# Reading an antibody interface on beta-L-arabinobiosidase

The surface this antibody covers is a stretch of beta strands and neighbouring loops, where lysines and acidic side chains lie among asparagines, a proline and an exposed tyrosine. It belongs to beta-L-arabinobiosidase (HypBA2) from Bifidobacterium longum subsp. longum, and the binder is an Fv, a pair of heavy and light variable domains. Every structure and binding effect described here is computed rather than measured.

Target sequence: TNVDSASKSTTNVAKDADVTGTTYAEKDTNYPAKNAVDGKTVMESFWGTKGSENKTDTLNIKFKDGKQKIDDIRLYFYQSSSSQTISGYAEPANYKLEYQKDDGTWAPIADQVRTPNYAGANYNRIQFTPVETTTIRVTFTPQAGMAVGVKEIEAYNT

Starting antibody: VH: QVQLVQSGAEVKKPGASVKVSCKAFGYTFTDYKMHWVRQAPGQGLEWVGWIEPNSGNTNYAQKFQGRVTMTRDTSISTAYMELSRLRSDDTAVYYCARIWHAFDAFDIWGQGTMVTVSS VL: DIQMTQSPSSVSASVGDRVTIACRASESISSHLNWYQQRPGKAPQLLIYAASRLQSGVPSRFSGSGSGTDFTLTINSLQPEDFATYYCQQSWTTPYTFGGGTKLEIK

Residues are numbered sequentially along each chain, not by an antibody scheme. In the starting model, the heavy-chain loops gather around target Tyr118 and reach toward Ala110 and Gln112, while the light chain covers target Lys96, Glu98 and Pro108. Each step mutates the best design so far, called the incumbent, and is compared with it.

## 1. Light-chain position 91

What happens on mutating light-chain serine 91 to arginine? The variant comes out far behind in the prediction, and the starting design remains the incumbent.

This CDR-L3 serine hydrogen-bonds through its backbone to target Lys96. With arginine, the antibody has no reliable placement on the target. A long, positive side chain may be hard to fit beside a lysine, even though the original bond uses only the backbone.

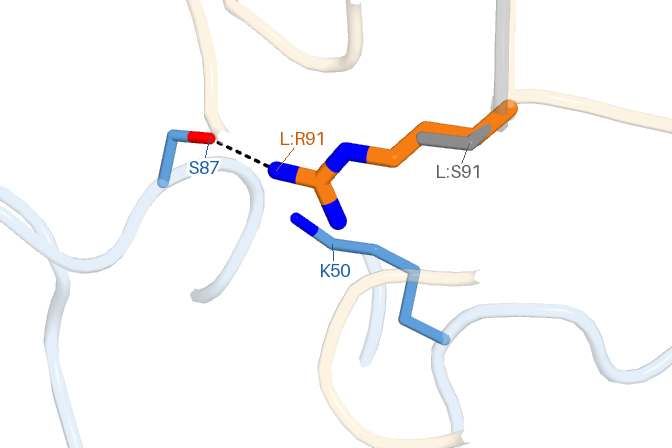
Light-chain serine 91 (gray) to arginine (orange), with the old binder laid onto the new pose and target Lys50 and Ser87 in blue. These views use one predicted model apiece and draw its polar contacts as dashes; the text goes by what most predictions agree on, which may be fewer bonds.

## 2. Heavy-chain position 32

How does the design respond to mutating heavy-chain tyrosine 32 to isoleucine? The modelled interaction gets much weaker, so tyrosine stays.

This CDR-H1 residue only grazes target Asn117 and Tyr118, yet the variant cannot be positioned with confidence. Such slight contact does not explain the loss. Perhaps the ring supports the loop's shape in a way that a branched aliphatic side chain cannot.

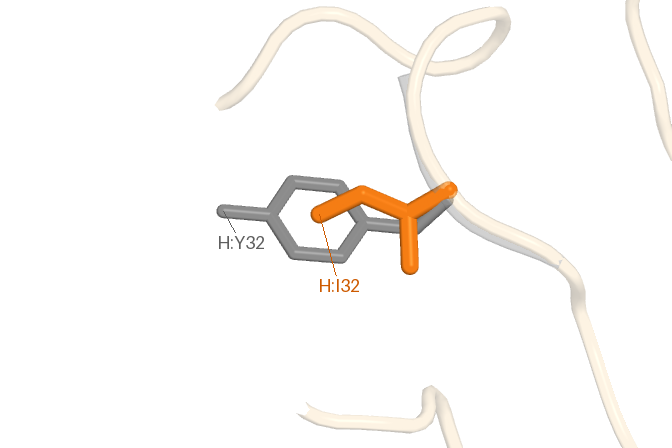
Heavy-chain tyrosine 32 to isoleucine, with the old binder laid onto the new pose and no target residue near enough to draw.

## 3. Heavy-chain positions 31 and 33

What follows from mutating heavy-chain aspartate 31 to serine and heavy-chain lysine 33 to phenylalanine? The pair is predicted to improve binding greatly and gives the new incumbent.

In CDR-H1, position 31 brushes target Asn117 and Tyr118 both before and after. Position 33 trades a hydrogen bond to the backbone of target Ala93 for packing against Ala93 and Tyr118. Heavy-chain Trp50 also settles against target Ala93, and heavy-chain Pro53 against target Tyr118, although heavy-chain Glu52 now lies near the like-charged target Glu91. This patch plausibly prefers a nonpolar ring to a charged amine, but neither mutation is tested alone.

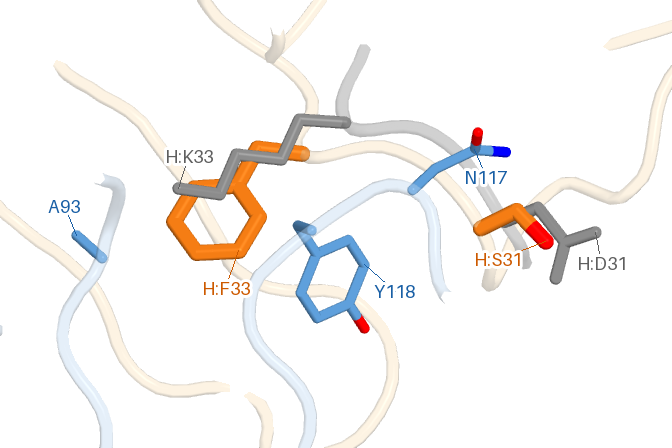
Heavy-chain lysine 33 to phenylalanine and aspartate 31 to serine, with target Ala93, Asn117 and Tyr118.

## 4. Heavy-chain 31 and light-chain 96

Where does mutating heavy-chain serine 31 to aspartate and light-chain tyrosine 96 to tryptophan leave the design? It underperforms badly in silico, and both mutations are dropped.

In the incumbent, the serine skims target Asn117 and Tyr118, and the CDR-L3 tyrosine skims target Lys96. The variant has no dependable binding geometry. Since the starting design accommodates the aspartate, suspicion falls on the bulkier tryptophan, at a position that typically lies where the two chains meet.

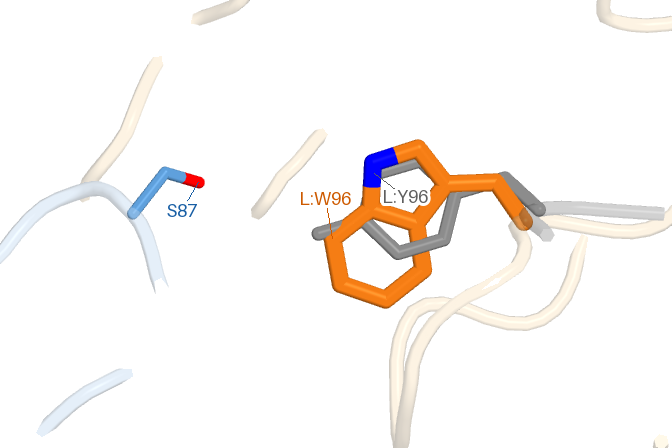
Light-chain tyrosine 96 to tryptophan, with target Ser87 and the old binder overlaid on the new pose.

## 5. Heavy-chain 58 and light-chain 32

What is the effect of mutating heavy-chain threonine 58 to glutamine and light-chain histidine 32 to glutamine? Together they are predicted to impair binding, so the incumbent holds.

Either residue at the CDR-H2 position hardly reaches target Ala144, and either at the CDR-L1 position rests against target Lys96. Elsewhere, heavy-chain Glu52 escapes target Glu91 and hydrogen-bonds to Tyr118, while heavy-chain Ala102 loses its packing against target Arg114. These mixed changes give no clear explanation.

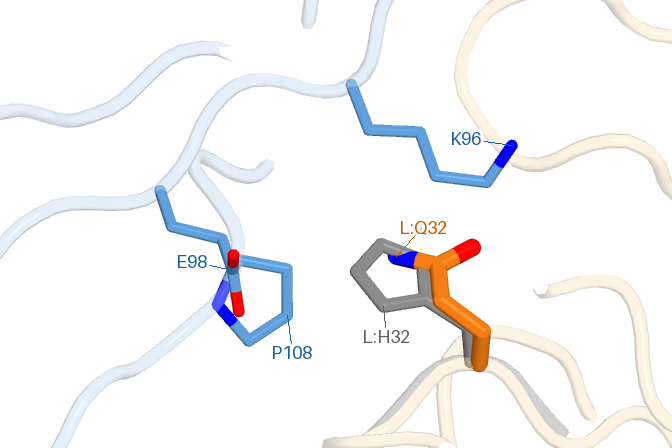
Light-chain histidine 32 to glutamine, with target Lys96, Glu98 and Pro108.

## 6. Position 32 in both chains

How does a variant fare that takes heavy-chain tyrosine 32 to leucine and light-chain histidine 32 to phenylalanine? It falls far behind in the prediction and is set aside.

The incumbent packs this tyrosine against target Asn117 and this histidine against target Lys96, but the variant's contacts are too uncertain to read. The result echoes step 2, which suggests that aliphatic residues replace the heavy-chain tyrosine poorly. The phenylalanine's own effect is unknown.

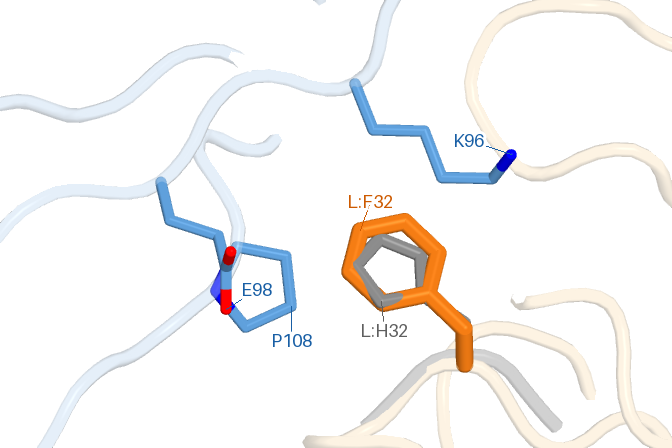
Light-chain histidine 32 to phenylalanine, with target Lys96, Glu98 and Pro108.

## 7. Heavy-chain position 31

What does mutating heavy-chain serine 31 to threonine do? Predicted binding is about unchanged, and the incumbent keeps its serine.

Both small hydroxyl side chains sit at the fringe of target Asn117 and Tyr118. Heavy-chain Glu52 swaps its closeness to target Glu91 for a hydrogen bond to Tyr118, light-chain Thr93 meets target Lys55, and heavy-chain Phe33 loses its packing with target Ala93. These shifts may cancel or simply matter little.

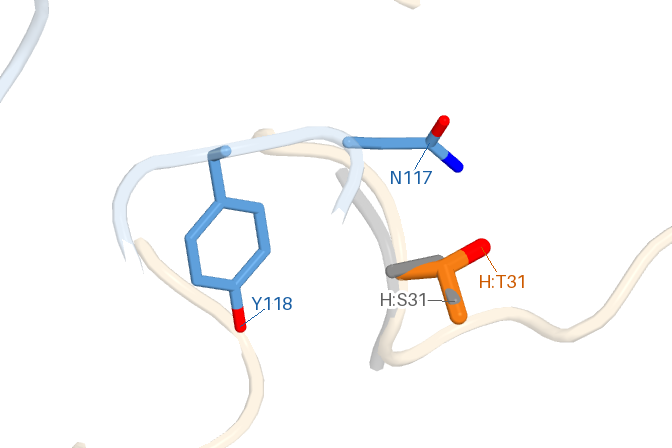
Heavy-chain serine 31 to threonine, with target Asn117 and Tyr118.

## 8. Heavy-chain 52 and light-chain 32

What comes of mutating heavy-chain glutamate 52 to histidine and light-chain histidine 32 to tyrosine? The modelled interaction gets stronger, and both mutations carry forward.

In CDR-H2, histidine keeps the packing against target Tyr118 without placing a negative charge beside Glu91. In CDR-L1, tyrosine still lies against target Lys96, extends to Glu98 and Pro108, and hydrogen-bonds to the backbone of Leu97. Steps 5 and 7 also relieve the charge pairing without a net gain, so the tyrosine may matter more, though the mutations are not separated.

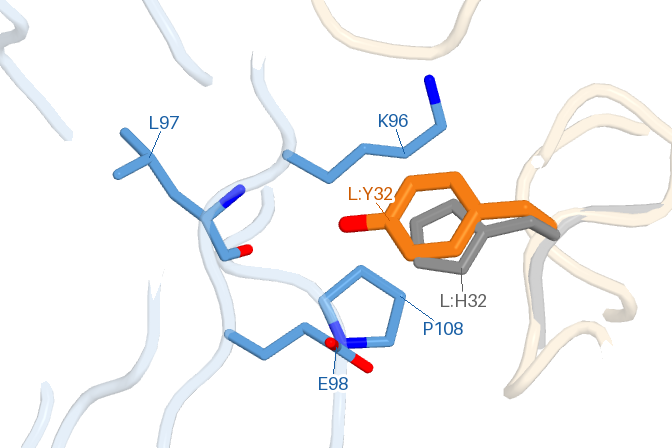
Light-chain histidine 32 to tyrosine, with target Lys96, Leu97, Glu98 and Pro108.

## 9. Light-chain positions 32 and 92

What if the mutations are light-chain tyrosine 32 to histidine and light-chain tryptophan 92 to histidine? This variant underperforms by a wide margin in silico, leaving the incumbent in place.

Both original rings lie against target Lys96, and the CDR-L3 tryptophan also covers target Thr139. With histidines, no trustworthy complex emerges. Smaller, more polar rings probably cover the lysine's long hydrocarbon stem less well, and the tyrosine that bonds to target Leu97 is gone.

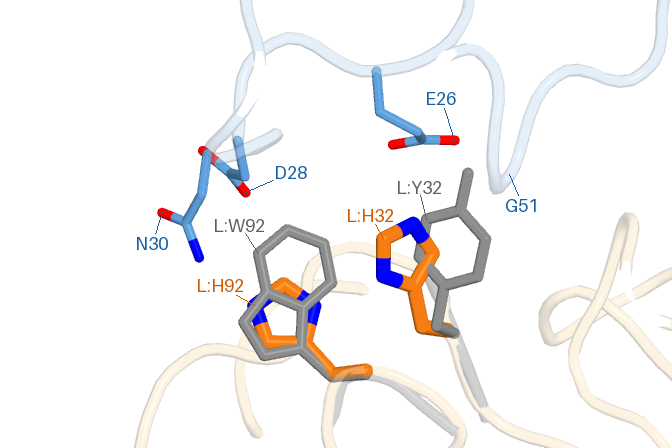
Light-chain tyrosine 32 and tryptophan 92 to histidine, with target Glu26, Asp28, Asn30 and Gly51 and the old binder overlaid on the new pose.

## 10. Heavy-chain 103 and light-chain 94

How does the design respond to mutating heavy-chain phenylalanine 103 to tyrosine and light-chain threonine 94 to tyrosine? It comes out ahead in the prediction and becomes the incumbent.

The CDR-H3 phenylalanine only skirts the target from Pro108 to Gln112. Tyrosine, with its added hydroxyl, hydrogen-bonds to the backbone of target Ile109, Asp111 and Gln112 and packs against Gln112. In CDR-L3, the threonine's faint contact with target Lys55 and Thr141 becomes a backbone hydrogen bond to Lys55, a hydrogen bond to Asn94 and packing against Thr141. Heavy-chain Asp104 gives up its own bond to target Asn94. Both tyrosines appear to reach polar groups their predecessors miss, so the credit stays with the pair.

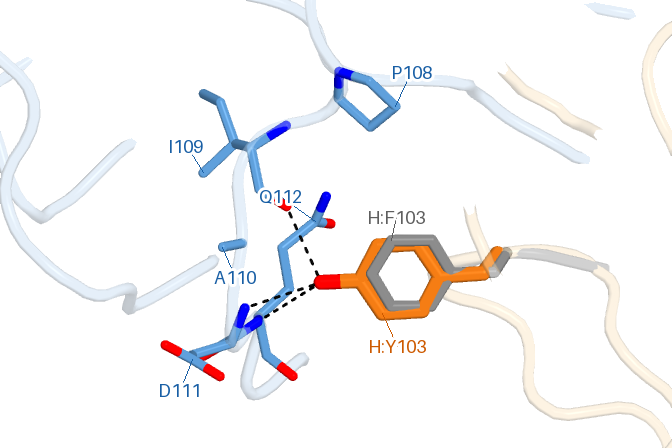
Heavy-chain phenylalanine 103 to tyrosine, with target Pro108, Ile109, Ala110, Asp111 and Gln112.

## 11. Heavy-chain 103 and light-chain 92

What results from mutating heavy-chain tyrosine 103 to histidine and light-chain tryptophan 92 to glutamine? The pair is predicted to impair binding severely and is not kept.

The antibody's placement becomes uncertain, so only the old contacts offer clues. Histidine may be too short to reach the target backbone around Ile109 to Gln112, and glutamine lacks the broad face that tryptophan lays against target Lys96 and Thr139.

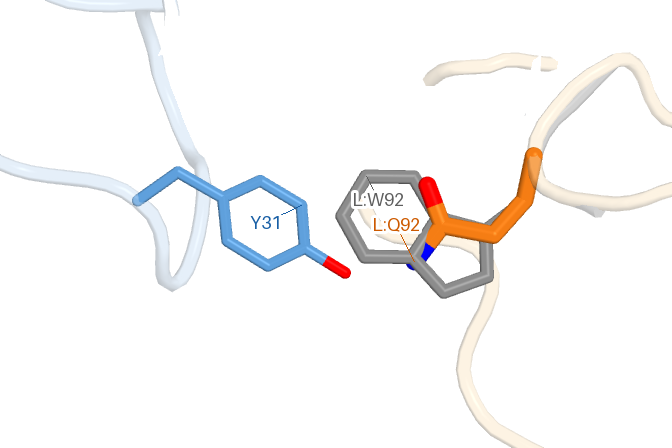
Light-chain tryptophan 92 to glutamine, with target Tyr31 and the old binder overlaid on the new pose.

## 12. Heavy-chain 104 and light-chain 94

Where does mutating heavy-chain aspartate 104 to phenylalanine and light-chain tyrosine 94 to threonine lead? The modelled interaction gets far weaker, and the incumbent stands.

These mutations remove the CDR-H3 salt bridge to target Lys96 and the tyrosine that reaches target Asn94 and Thr141, and no convincing arrangement remains. Earlier incumbents dock with the threonine, which points to replacing the aspartate as the likelier cause.

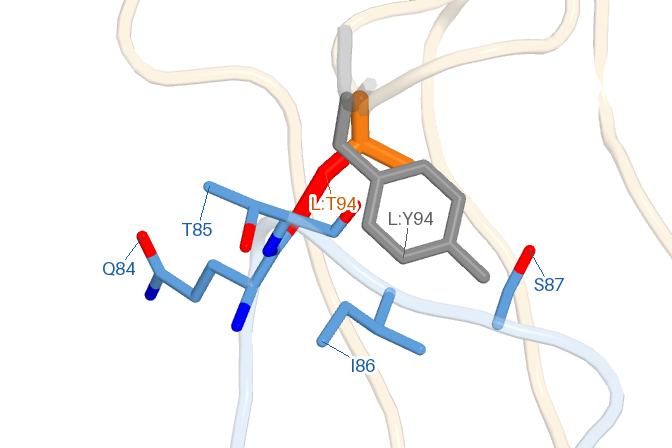
Light-chain tyrosine 94 to threonine, with target Gln84, Thr85, Ile86 and Ser87 and the old binder overlaid on the new pose.

## 13. Heavy-chain 101 and light-chain 96

What happens on mutating heavy-chain histidine 101 to methionine and light-chain tyrosine 96 to threonine? The variant comes out behind in the prediction, so neither carries forward.

In CDR-H3, methionine preserves packing against target Asn117 and Tyr118 and adds Asn94, while its backbone hydrogen bond moves from target Arg114 to Asn94. The short threonine loses the tyrosine's bond to target Asn94 and makes no lasting contact, though heavy-chain Asp104 picks up that partner. Heavy-chain Thr30 and Pro53 lose their contacts with target Tyr118, as does heavy-chain Ala102 with target Arg114. The gains around one asparagine apparently do not repay these wider losses.

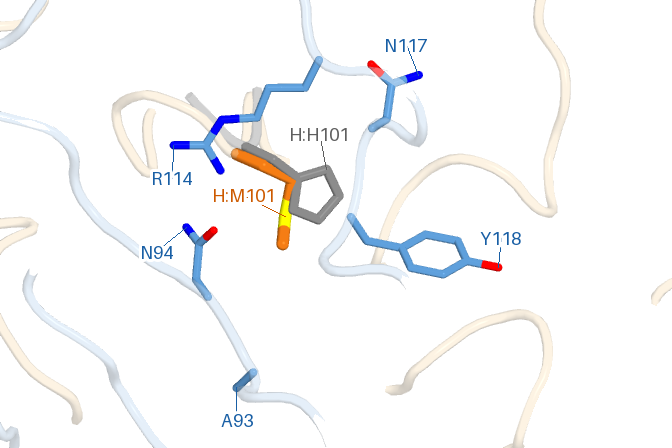
Heavy-chain histidine 101 to methionine, with target Ala93, Asn94, Arg114, Asn117 and Tyr118.

## 14. Light-chain positions 31 and 92

How does a variant fare that takes light-chain serine 31 to tryptophan and light-chain tryptophan 92 to glutamate? It underperforms in silico, and the incumbent is retained.

The new CDR-L1 tryptophan spreads beyond target Pro108 to Glu98, Trp106 and Ala107. Glutamate keeps the backbone hydrogen bond to target Lys96 but loses the packing against Lys96 and Thr139. Hydrogen bonds form from heavy-chain His101 and Asp104 to target Asn94, and from light-chain Tyr32 to target Glu98. Meanwhile, heavy-chain Pro53 parts from target Tyr118, and heavy-chain His101 and Ala102 from target Arg114. Added contacts seem a poor substitute for those lost, although the two mutations cannot be judged separately.

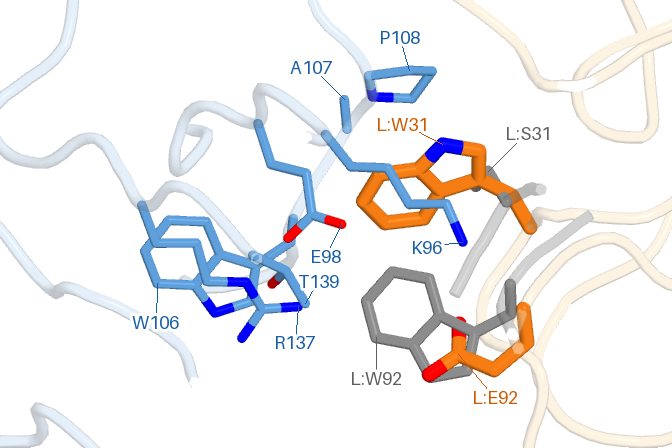
Light-chain serine 31 to tryptophan and tryptophan 92 to glutamate, with target Lys96, Glu98, Trp106, Ala107, Pro108, Arg137 and Thr139.

## What this surface wants

The best design of the series comes from step 10. It is far ahead of the start in the prediction, with a confidently modelled interface. It carries heavy-chain Ser31, Phe33, His52 and Tyr103, and light-chain Tyr32 and Tyr94.

Its sequence: VH: QVQLVQSGAEVKKPGASVKVSCKAFGYTFTSYFMHWVRQAPGQGLEWVGWIHPNSGNTNYAQKFQGRVTMTRDTSISTAYMELSRLRSDDTAVYYCARIWHAYDAFDIWGQGTMVTVSS VL: DIQMTQSPSSVSASVGDRVTIACRASESISSYLNWYQQRPGKAPQLLIYAASRLQSGVPSRFSGSGSGTDFTLTINSLQPEDFATYYCQQSWTYPYTFGGGTKLEIK

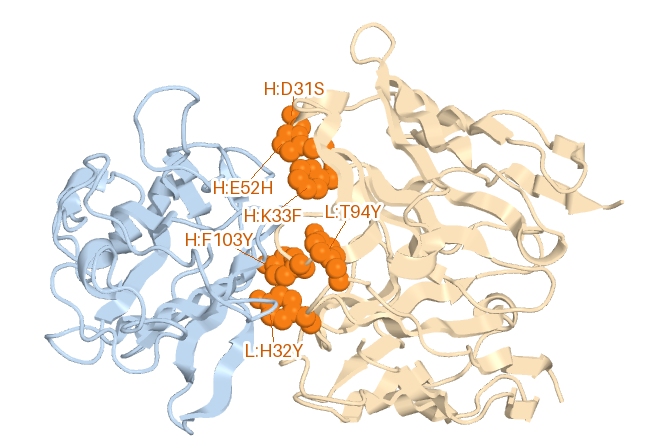
The whole final complex, with the target pale blue, the binder pale orange and side chains that differ from the start as orange spheres.

Around target Lys96, the predictions favor an acidic partner, heavy-chain Asp104, together with large aromatic residues, light-chain Tyr32 and Trp92. Around target Asn117 and Tyr118, they favor rings: heavy-chain Tyr32, Phe33, His52 and His101. Where the target offers backbone or amide groups, they favor tyrosine's reach and hydroxyl, with heavy-chain Tyr103 at the loop from Ile109 to Gln112 and light-chain Tyr94 and Tyr96 at Asn94. Peripheral heavy-chain position 31 accepts serine or threonine.

The predictions disfavor arginine at light-chain 91 and aliphatic residues at heavy-chain 32. On the less direct evidence of paired mutations, they also disfavor shrinking light-chain Trp92, replacing light-chain Tyr96 with tryptophan or threonine, and trading the charge of heavy-chain Asp104 for a nonpolar ring.